Stepwise editing of a minibinder against the putative methyltransferase Mvan_0910

The target is the putative S-adenosyl-L-methionine-dependent methyltransferase Mvan_0910 from Mycobacteriaceae: MADNDRDGWDPASGVGLSATEGAAARAVVGRRKTPLVRDPFAEPLVCAVGVDSLTRLAQQSGVDGESGFAIPRMVDWIAARTRFFDDYFNAGQTDGIRQSVILGAGLDSRTYRLPWLPGATVYEIDQPGVVEFKNETMDRLQAQPLADRRPVAADLRGDWAPPLRIRGFDPSLPTMWSAEGLLPYLRAEDQMQVLDEISALSSKGSRLAADTVDDIGELAARIALSRGPRNPVAESDADLGGASSSHAVAQRLQSHGWLSNTRPAPQLFAAYAMPPLAEDQELYRKITVVTAMLR

The starting binder has 86 residues: SKELKELLIFIIEHLMDVVKISIKNGEEEDKEALEYLKERKEKAKKNVGSKNIDFVLDFIEKMAEIFKKSGSNPFFLFELYDLVNS

A model of the two together, with the target as the first chain:
Amino acid sequence: MADNDRDGWDPASGVGLSATEGAAARAVVGRRKTPLVRDPFAEPLVCAVGVDSLTRLAQQSGVDGESGFAIPRMVDWIAARTRFFDDYFNAGQTDGIRQSVILGAGLDSRTYRLPWLPGATVYEIDQPGVVEFKNETMDRLQAQPLADRRPVAADLRGDWAPPLRIRGFDPSLPTMWSAEGLLPYLRAEDQMQVLDEISALSSKGSRLAADTVDDIGELAARIALSRGPRNPVAESDADLGGASSSHAVAQRLQSHGWLSNTRPAPQLFAAYAMPPLAEDQELYRKITVVTAMLR
Amino acid sequence: SKELKELLIFIIEHLMDVVKISIKNGEEEDKEALEYLKERKEKAKKNVGSKNIDFVLDFIEKMAEIFKKSGSNPFFLFELYDLVNS
């Protein structure tokens, strides 16, 4: 048996498995004939995790259905989301921002693949096990960051600001914050706490990008997904008002002085010339990206 | 449909892999889930002429606990639900 540490990362966190599924989707996207995004680290990262089904998905040659696998519509969403956040970081750099924080970084590869400008520092916050796995795996792949990459081991439901500051974060600098594929996995209280802490750590000119899922409790009930303390998809609608978490996020940011904008996923699909969502694809129609700028 | 069958088989295989990891990490009750998934995979592969819709809805209902426990992306279940109701 090979090294159990490489095959035995702890899926109990849930973030690691979900991150691997997202990375597998990014690998599929990159194999398309005209890929919206290319993430050359996605497939090697998935293979290093070693979940056979995801490895097979990540290794599919990039034409829907021709490889013998149905490709979930999730792959299209991951393409759009990845492109949106890539553009977000690149635009902030063009506008002179050099400090970035990726919340819930998981298997994010942007520090290794985006064209970071000289002086760019990127903090990647995730739980200790995720940070350790990614560091070890990227070292084994001989991947070289294209920015000053600073991993931060912290629980985003706890007090993550001190570990971030210890690693060198400067709250006087304008910052690009990202919360990609994160907020829907947090309880409403934890979502608001993260936004409050981001606001407390931000100076004028800082930016934020995040995605949310409206009505996620209602959608989960339709598939008989049991509510539980560890499954945020089954969180009570009462915690966020359930009907519009994107509104709650935008409103909380506005209360801290942010100017925000929301875009539903169908608008992103249209902007990227992707096939439109069918009316029966309710989940993806409930996804909203939020961007904000602190004046 | 062909797309429904292919997605169902992929999801079953994915959950089998997740459950195998869980069993390796000491979760004894997941041995029963693995045997159930093996049976469902074989039934999904066969052209039995039965009501595939009922088969898929029963699978979604029973797999919700595995998705909750594992932290796997529930989008897979939403996709099955959408396809069976389309």
């Amino acid at each position: 048996m090979a090294d159990n540490d490489r095959d035995g990362w702890d899926p109990a966190s849930g973030v690691g498995l979900s991150a691997t599924e997202g990375a597998a989707a990014r690998a599929v996207v990159g194999r398309r004939k005209t890929p919206l995004v290319r993430d050359p680290f996605a497939e090697p990262l998935v293979c290093a995790v070693g979940v056979d089904s995801l490895t097979r998905l990540a290794q599919q040659s990039g034409v829907d259905g021709e490889s013998g696998f149905a490709i979930p519509r999730m792959v299209d969403w991951i393409a759009a989301r990845t492109r949106f956040f890539d553009d977000y970081f690149n635009a902030g750099q063009t506008d002179g921002i050099r400090q970035s924080v990726i919340l819930g970084a998981g298997l994010d590869s942007r520090t290794y693949r985006l064209p970071w400008l000289p002086g760019a520092t990127v903090y990647e916050i995730d739980q200790p096990g995720v940070v350790e796995f990614k560091n070890e795996t990227m070292d084994r792949l001989q991947a070289q960051p294209l920015a000053d990459r600073r991993p931060v081991a912290a629980d985003l439901r706890g007090d993550w600001a001190p570990p971030l500051r210890i690693r060198g974060f400067d709250p006087s600098l304008p910052t690009m914050w990202s919360a990609e594929g994160l907020l829907p996995y947090l309880r409403a209280e934890d979502q608001m706490q993260v936004l409050d802490e981001i606001s407390a750590l931000s100076s004028k000119g800082s930016r934020l990008a995040a995605d949310t899922v409206d009505d996620i409790g209602e959608l989960a009930a339709r598939i008989a997904l049991s509510r539980g303390p560890r499954n945020p998809v089954a969180e009570s609608d009462a915690d966020l008002g359930g009907a519009s978490s994107s509104h709650a996020v935008a409103q909380r940011l506005q209360s801290h002085g942010w100017l925000s904008n929301t875009r539903p996923a169908p608008q992103l699909f249209a902007a990227y010339a992707m096939p439109p969502l069918a009316e029966d694809q309710e989940l993806y129609r409930k996804i909203t990206v939020v961007t904000a700028m602190l004046r | 449909s062909k797309e429904l069958k292919e997605l169902l088989i992929f999801i079953i295989e994915h959950l089998m892999d997740v459950v195998k990891i869980s069993i390796k990490n000491g979760e004894e009750e997941d041995k029963e889930a693995l045997e159930y998934l093996k049976e469902r995979k074989e039934k999904a592969k066969k052209n039995v002429g039965s009501k595939n819709i009922d088969f898929v809805l029963d699978f979604i209902e029973k797999m919700a606990e595995i998705f909750k426990k594992s932290g796997s992306n529930p989008f897979f279940l939403f996709e099955l639900y959408d396809l069976v109701n389309s």

The starting binder meets the target mainly through helices 1 and 4 and the loop before helix 4. Helix 1 lies against target L17, E21 and the stretch from D52 to L57, and the loop hydrogen-bonds to target E21. Helix 4 covers a largely nonpolar surface that includes target M74, I223, L283, Y284 and I287.

All structures and binding outcomes here are computed predictions, not measurements. Each step edits the best design so far, called the incumbent, and is compared with it. Target residues are labelled as such, and all others belong to the binder.

Step 1. F10->N + K24->M + K68->R is predicted to be very damaging. In helix 1, F10 rests against target S53 and L57, while neither lysine has a stable contact. The variant cannot be placed on the target with confidence. Exchanging the ring for a small polar amide is a plausible cause, although the edits are not tested separately.

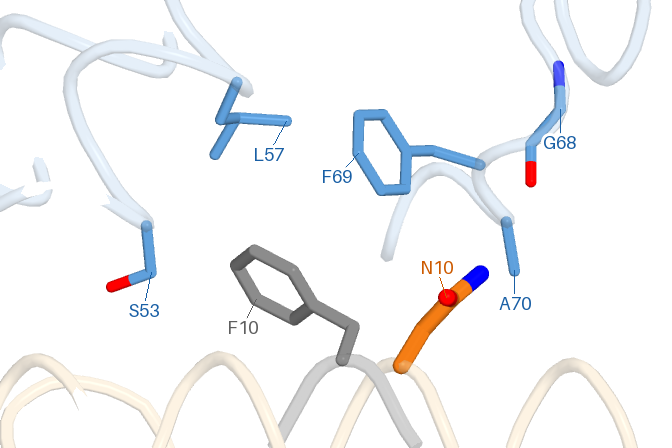
F10->N overlaid on the earlier pose, with the old side chain in gray, the new one in orange and target S53, L57 and F69 in blue. These views use one predicted model apiece and draw its polar contacts as dashes; a bond that most other predictions lack is treated as absent in the text.

Step 2. K68->H, in helix 3, is disfavored by the calculation. The histidine reaches target S236, which the lysine does not steadily do, but elsewhere E79 loses its hydrogen bond to the backbone of target R73. The new contact may be worth less than the lost bond.

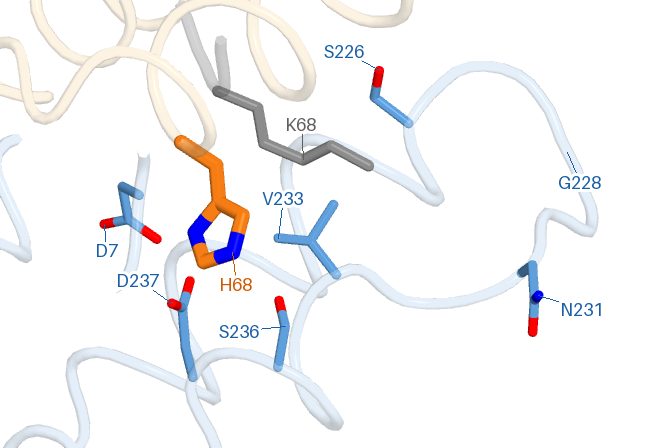
K68->H, with target N231, V233, S236 and D237.

Step 3. With E79->D, the modelled interface improves, and the variant becomes the incumbent. Like the glutamate, this helix 4 aspartate hydrogen-bonds to the backbone of target R73 and M74 and to target Y284, and it adds packing against target P72. Being one methylene shorter, it probably holds the same carboxylate in place with a closer fit and less flexibility to lose.

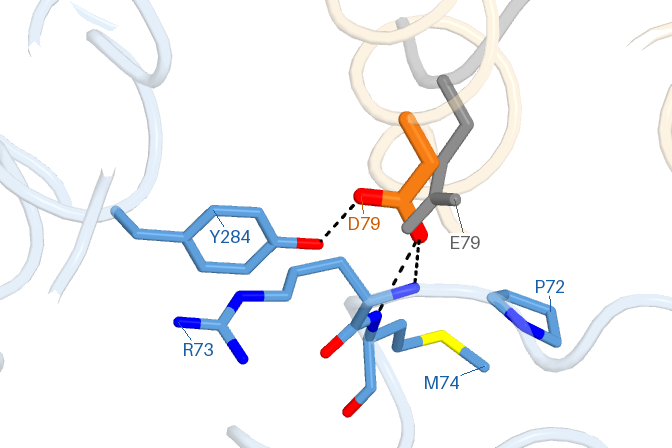
E79->D, with target P72, R73, M74 and Y284.

Step 4. F10->H + L57->I + K68->R makes the modelled interaction much weaker. In the incumbent, F10 touches target S53, L57 and F69. Histidine keeps only the last of these, turning to target A70 and hydrogen-bonding to the backbone of target G68. In helix 3, positions 57 and 68 lose contact with target R227 and S236, respectively, while D79 in helix 4 leaves target P72. The combined loss of packing seems to outweigh the added bond.

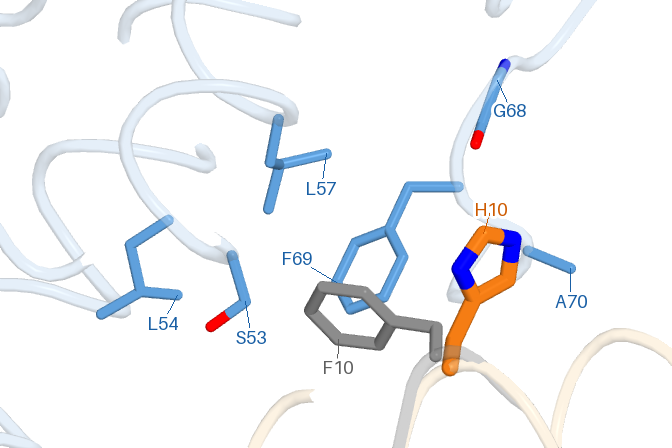
F10->H, with target S53, L57, G68, F69 and A70.

Step 5. The calculation strongly disfavors D17->Q + K41->I + D79->M, and finds no reliable bound arrangement. D17, in helix 1, ordinarily hydrogen-bonds to the side chain and backbone of target S53, whereas K41, in helix 2, has no steady partner. Methionine cannot reproduce the polar bonds of D79, and glutamine is longer than aspartate, so two anchoring points may be disturbed at once.

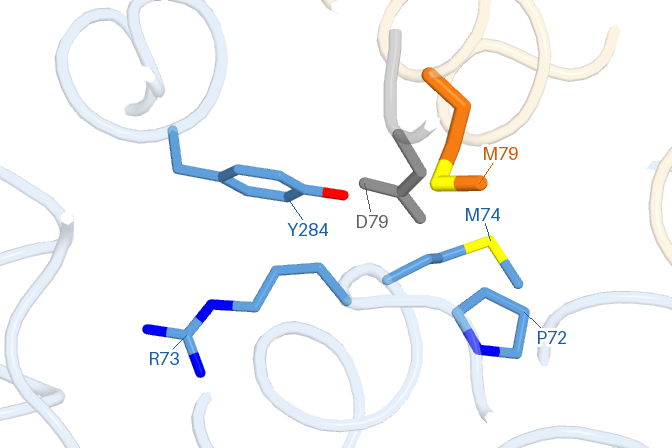
D79->M overlaid on the earlier pose, with target P72, R73, M74 and Y284.

Step 6. K68->E is predicted to be harmless but brings no gain, so the incumbent keeps its lysine. Glutamate gives up the contact with target S236 and reverses the charge, which suggests that neither feature contributes much.

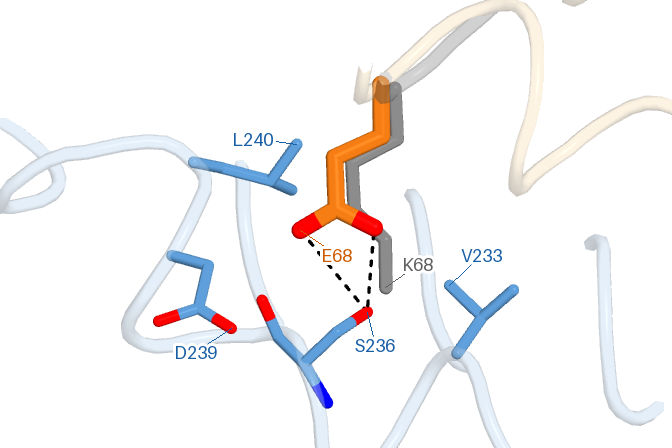
K68->E, with target V233, S236, D239 and L240.

Step 7. The modelled interaction gets weaker with F75->H. Both rings project from helix 4 against target M74, W77, Y284 and I287. Since the partners are unchanged, the likely difference is chemical: the smaller, more polar imidazole is a poorer match for these hydrophobic surroundings.

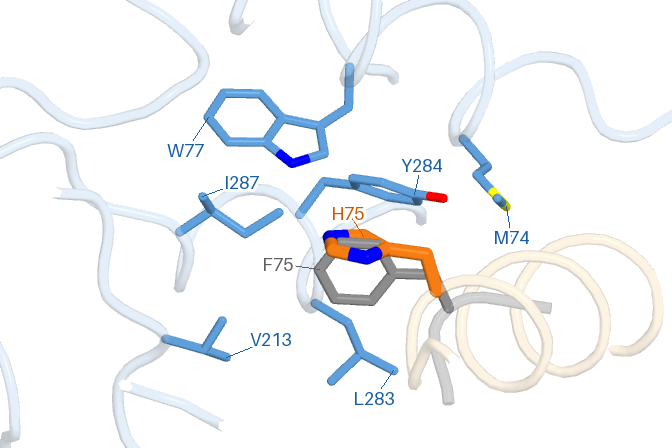
F75->H, with target M74, W77, Y284 and I287.

Step 8. G71->S, in the loop before helix 4, is predicted to be very harmful. Glycine only grazes target S18 and Y185, and serine only grazes target G14 and Y185. However, S72 and the N73 backbone lose their hydrogen bonds to target E21, and F75 leaves target I287, although E61 gains contact with target R227. Glycine may permit a backbone shape that aims the loop at target E21.

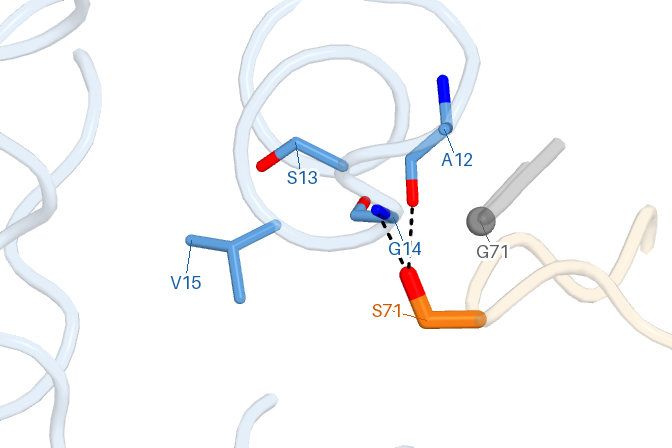
G71->S with the old binder overlaid on the new pose, beside target A12, S13, G14 and V15.

Step 9. With N25->K, the modelled interface deteriorates sharply. The helix 1 asparagine makes only marginal contact with target D10, while lysine packs against it and forms a salt bridge. The contacts do not explain this result, but it shows that an added charge pair need not improve a design.

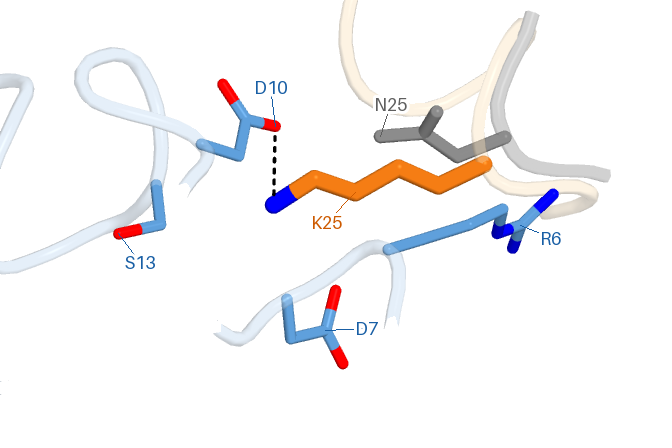
N25->K, with target R6, D7, D10 and S13.

Step 10. E13->Q is strongly disfavored by the calculation. E13 forms a salt bridge from helix 1 to target R56, and the variant has no dependable placement. Because glutamine keeps roughly the same size and shape, the negative charge appears to be what this position needs.

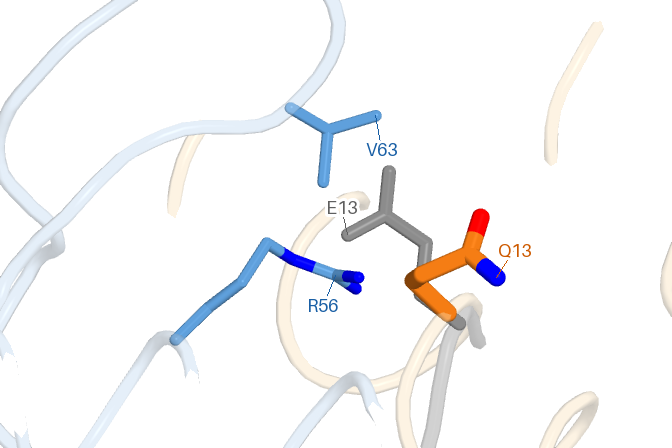
E13->Q overlaid on the earlier pose, with target R56 and V63.

Step 11. E3->A + F10->A + F76->Y is predicted to be highly damaging. Position 3, early in helix 1, loses contact with target A70, and position 10 loses target S53 and L57, keeping only target F69. In helix 4, tyrosine retains the contacts of F76 with target E21 and M74, and the F75 backbone gains a hydrogen bond to target Y284. Removal of the F10 ring is again a suspect, though the other edits may contribute.

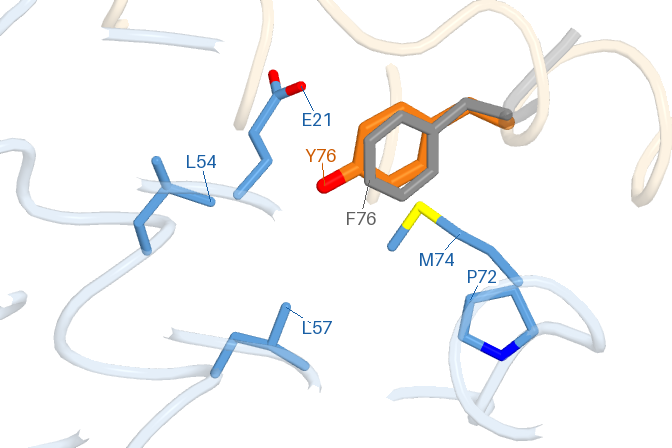
F76->Y, with target E21, L54, L57, P72 and M74.

Step 12. The modelled interaction becomes far weaker with D17->Q + E61->S + L77->Y. Q17 merely brushes target V51, D52 and S53, without the aspartate's hydrogen bonds. Position 61 in helix 3 stays peripheral, Y77 in helix 4 newly reaches target I223, and D58 loses a salt bridge to target R227. Removing the like charge beside target D52 might look attractive, but the lost bonds may matter more; no single edit is isolated here.

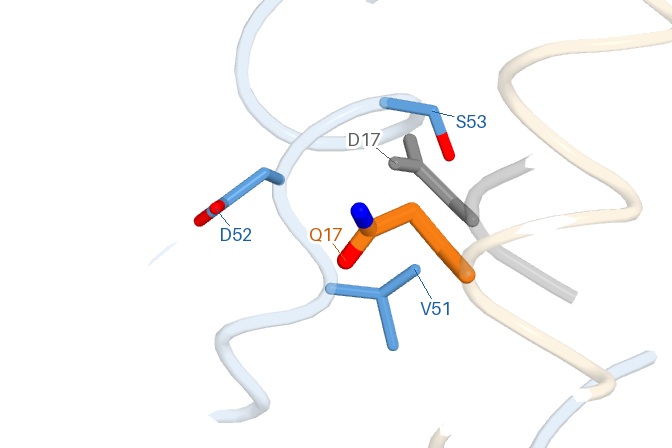
D17->Q, with target V51, D52 and S53.

Step 13. S70->D, at the end of helix 3, is predicted to be harmful. Serine lightly touches target L17, whereas the variant forms a main-chain hydrogen bond with the backbone of target G14 and brings E61 against target R227. These apparent gains leave the outcome unexplained.

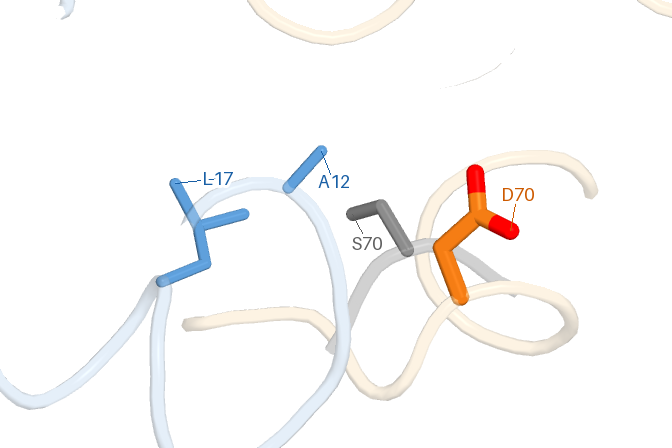
S70->D, with target A12 and L17.

Step 14. The calculation heavily disfavors H14->W and cannot settle on a bound position. From helix 1, H14 hydrogen-bonds to target E21 and S53 and packs against both, as well as target L54. Tryptophan is probably too bulky for this space and unable to bridge the same polar groups.

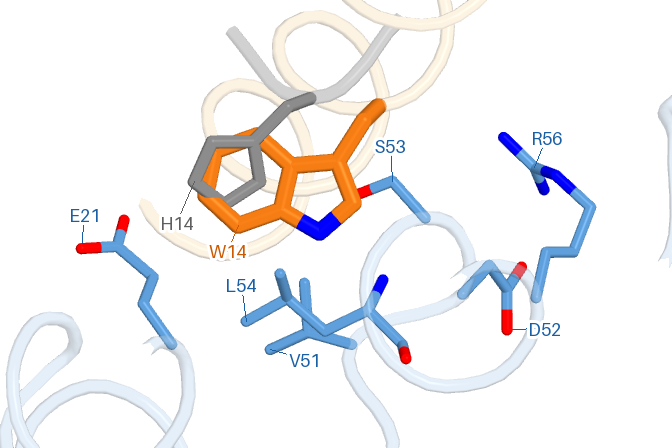
H14->W overlaid on the earlier pose, with target E21, S53 and L54.

Step 15. With E3->I + G26->V + D58->Q, the modelled interface deteriorates severely, leaving no trustworthy placement. In the incumbent, E3 touches target A70, D58 in helix 3 pairs with target R227, and G26 lies in a loop without steady target contact. Loss of the salt bridge could be responsible, as could strain from a branched residue in the turn after helix 1.

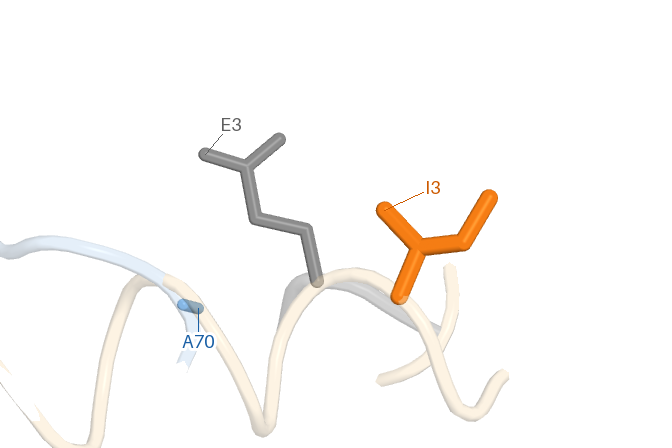
E3->I overlaid on the earlier pose, with target A70.

Step 16. I11->A + R40->Q + I53->P is predicted to be advantageous, and all three edits join E79->D in the incumbent. These positions, in helices 1, 2 and 3, have no stable target contact before or after. Elsewhere, L7 gains packing against target I71, and the F75 backbone hydrogen-bonds to target Y284. The benefit is presumably indirect, perhaps a small adjustment of the helices, and cannot be assigned to one edit.

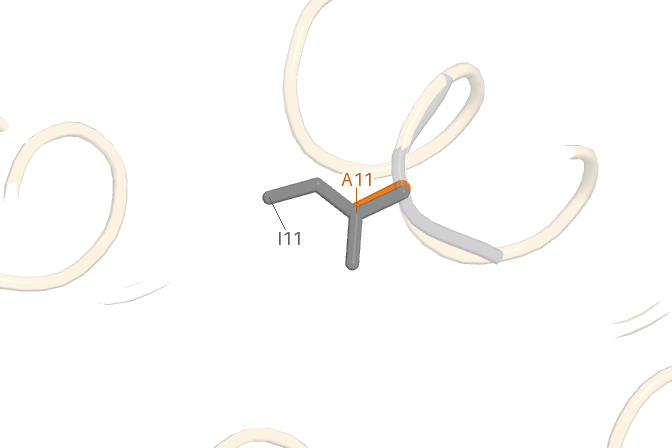
I11->A, with no target residue near enough to be drawn.

Step 17. E13->M + E27->Q + N73->K makes the modelled interaction much weaker. Position 13 trades its salt bridge with target R56 for contact with target D64, and loop position 27 loses a glancing contact with target R6. N73 hydrogen-bonds to target E21, whereas K73 bonds to target P184 and Y185 and touches target I216. The binder shifts, so that F75 no longer packs against target Y284, nor F76 against target E21 and M74. The original polar contacts probably help keep these rings seated.

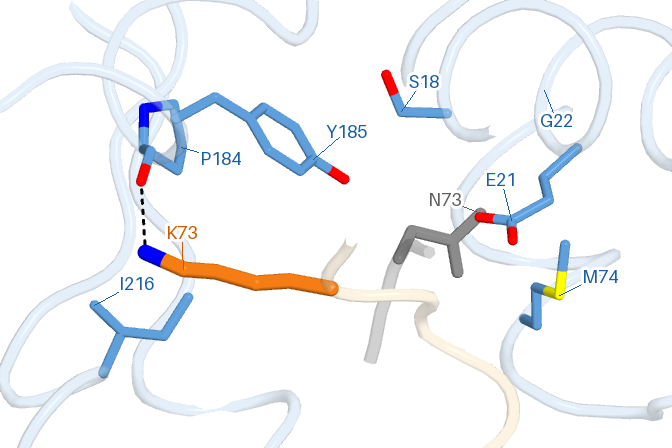
N73->K, with target E21, P184, Y185 and I216.

The best design is that of step 16, which carries I11->A + R40->Q + I53->P + E79->D. Its interface is confidently predicted, and the calculation favors it over the start by a large margin.

Final sequence: SKELKELLIFAIEHLMDVVKISIKNGEEEDKEALEYLKEQKEKAKKNVGSKNPDFVLDFIEKMAEIFKKSGSNPFFLFDLYDLVNS

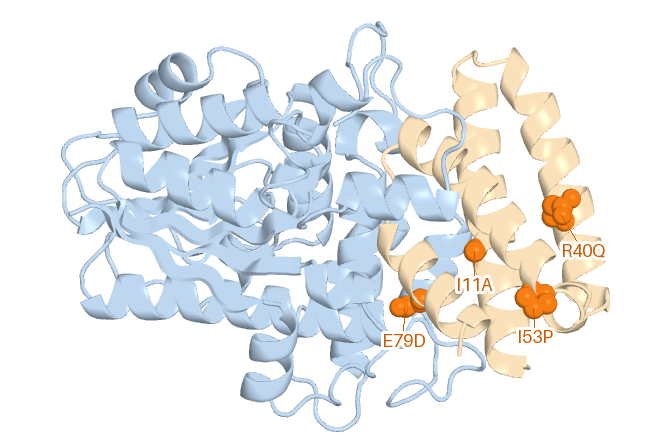
The final complex, with the target in pale blue, the binder in pale orange and the side chains that differ from the start as orange spheres.

The predictions favor a binder that combines precisely placed polar groups with aromatic packing. On helix 1, they favor a negative charge at position 13 for target R56 and a compact hydrogen-bonding ring at 14 for target E21 and S53. Phenylalanine at 10 and aspartate at 17 also appear preferred, though that evidence comes only from combined edits. In the loop, they favor glycine at 71, with S72 and N73 bonded to target E21. On helix 4, they favor a nonpolar ring at 75 against target M74, W77, Y284 and I287, and a short carboxylate at 79 for the backbone of target R73 and M74. F76, F78 and Y81 extend the modelled packing but are not tested individually.

The predictions disfavor neutralizing position 13, enlarging 14 or 71, and making 75 more polar. New peripheral contacts from positions 25, 68 and 70 bring no predicted benefit. What they do favor is refining an existing contact and adjusting positions outside the interface while its central contacts stay intact.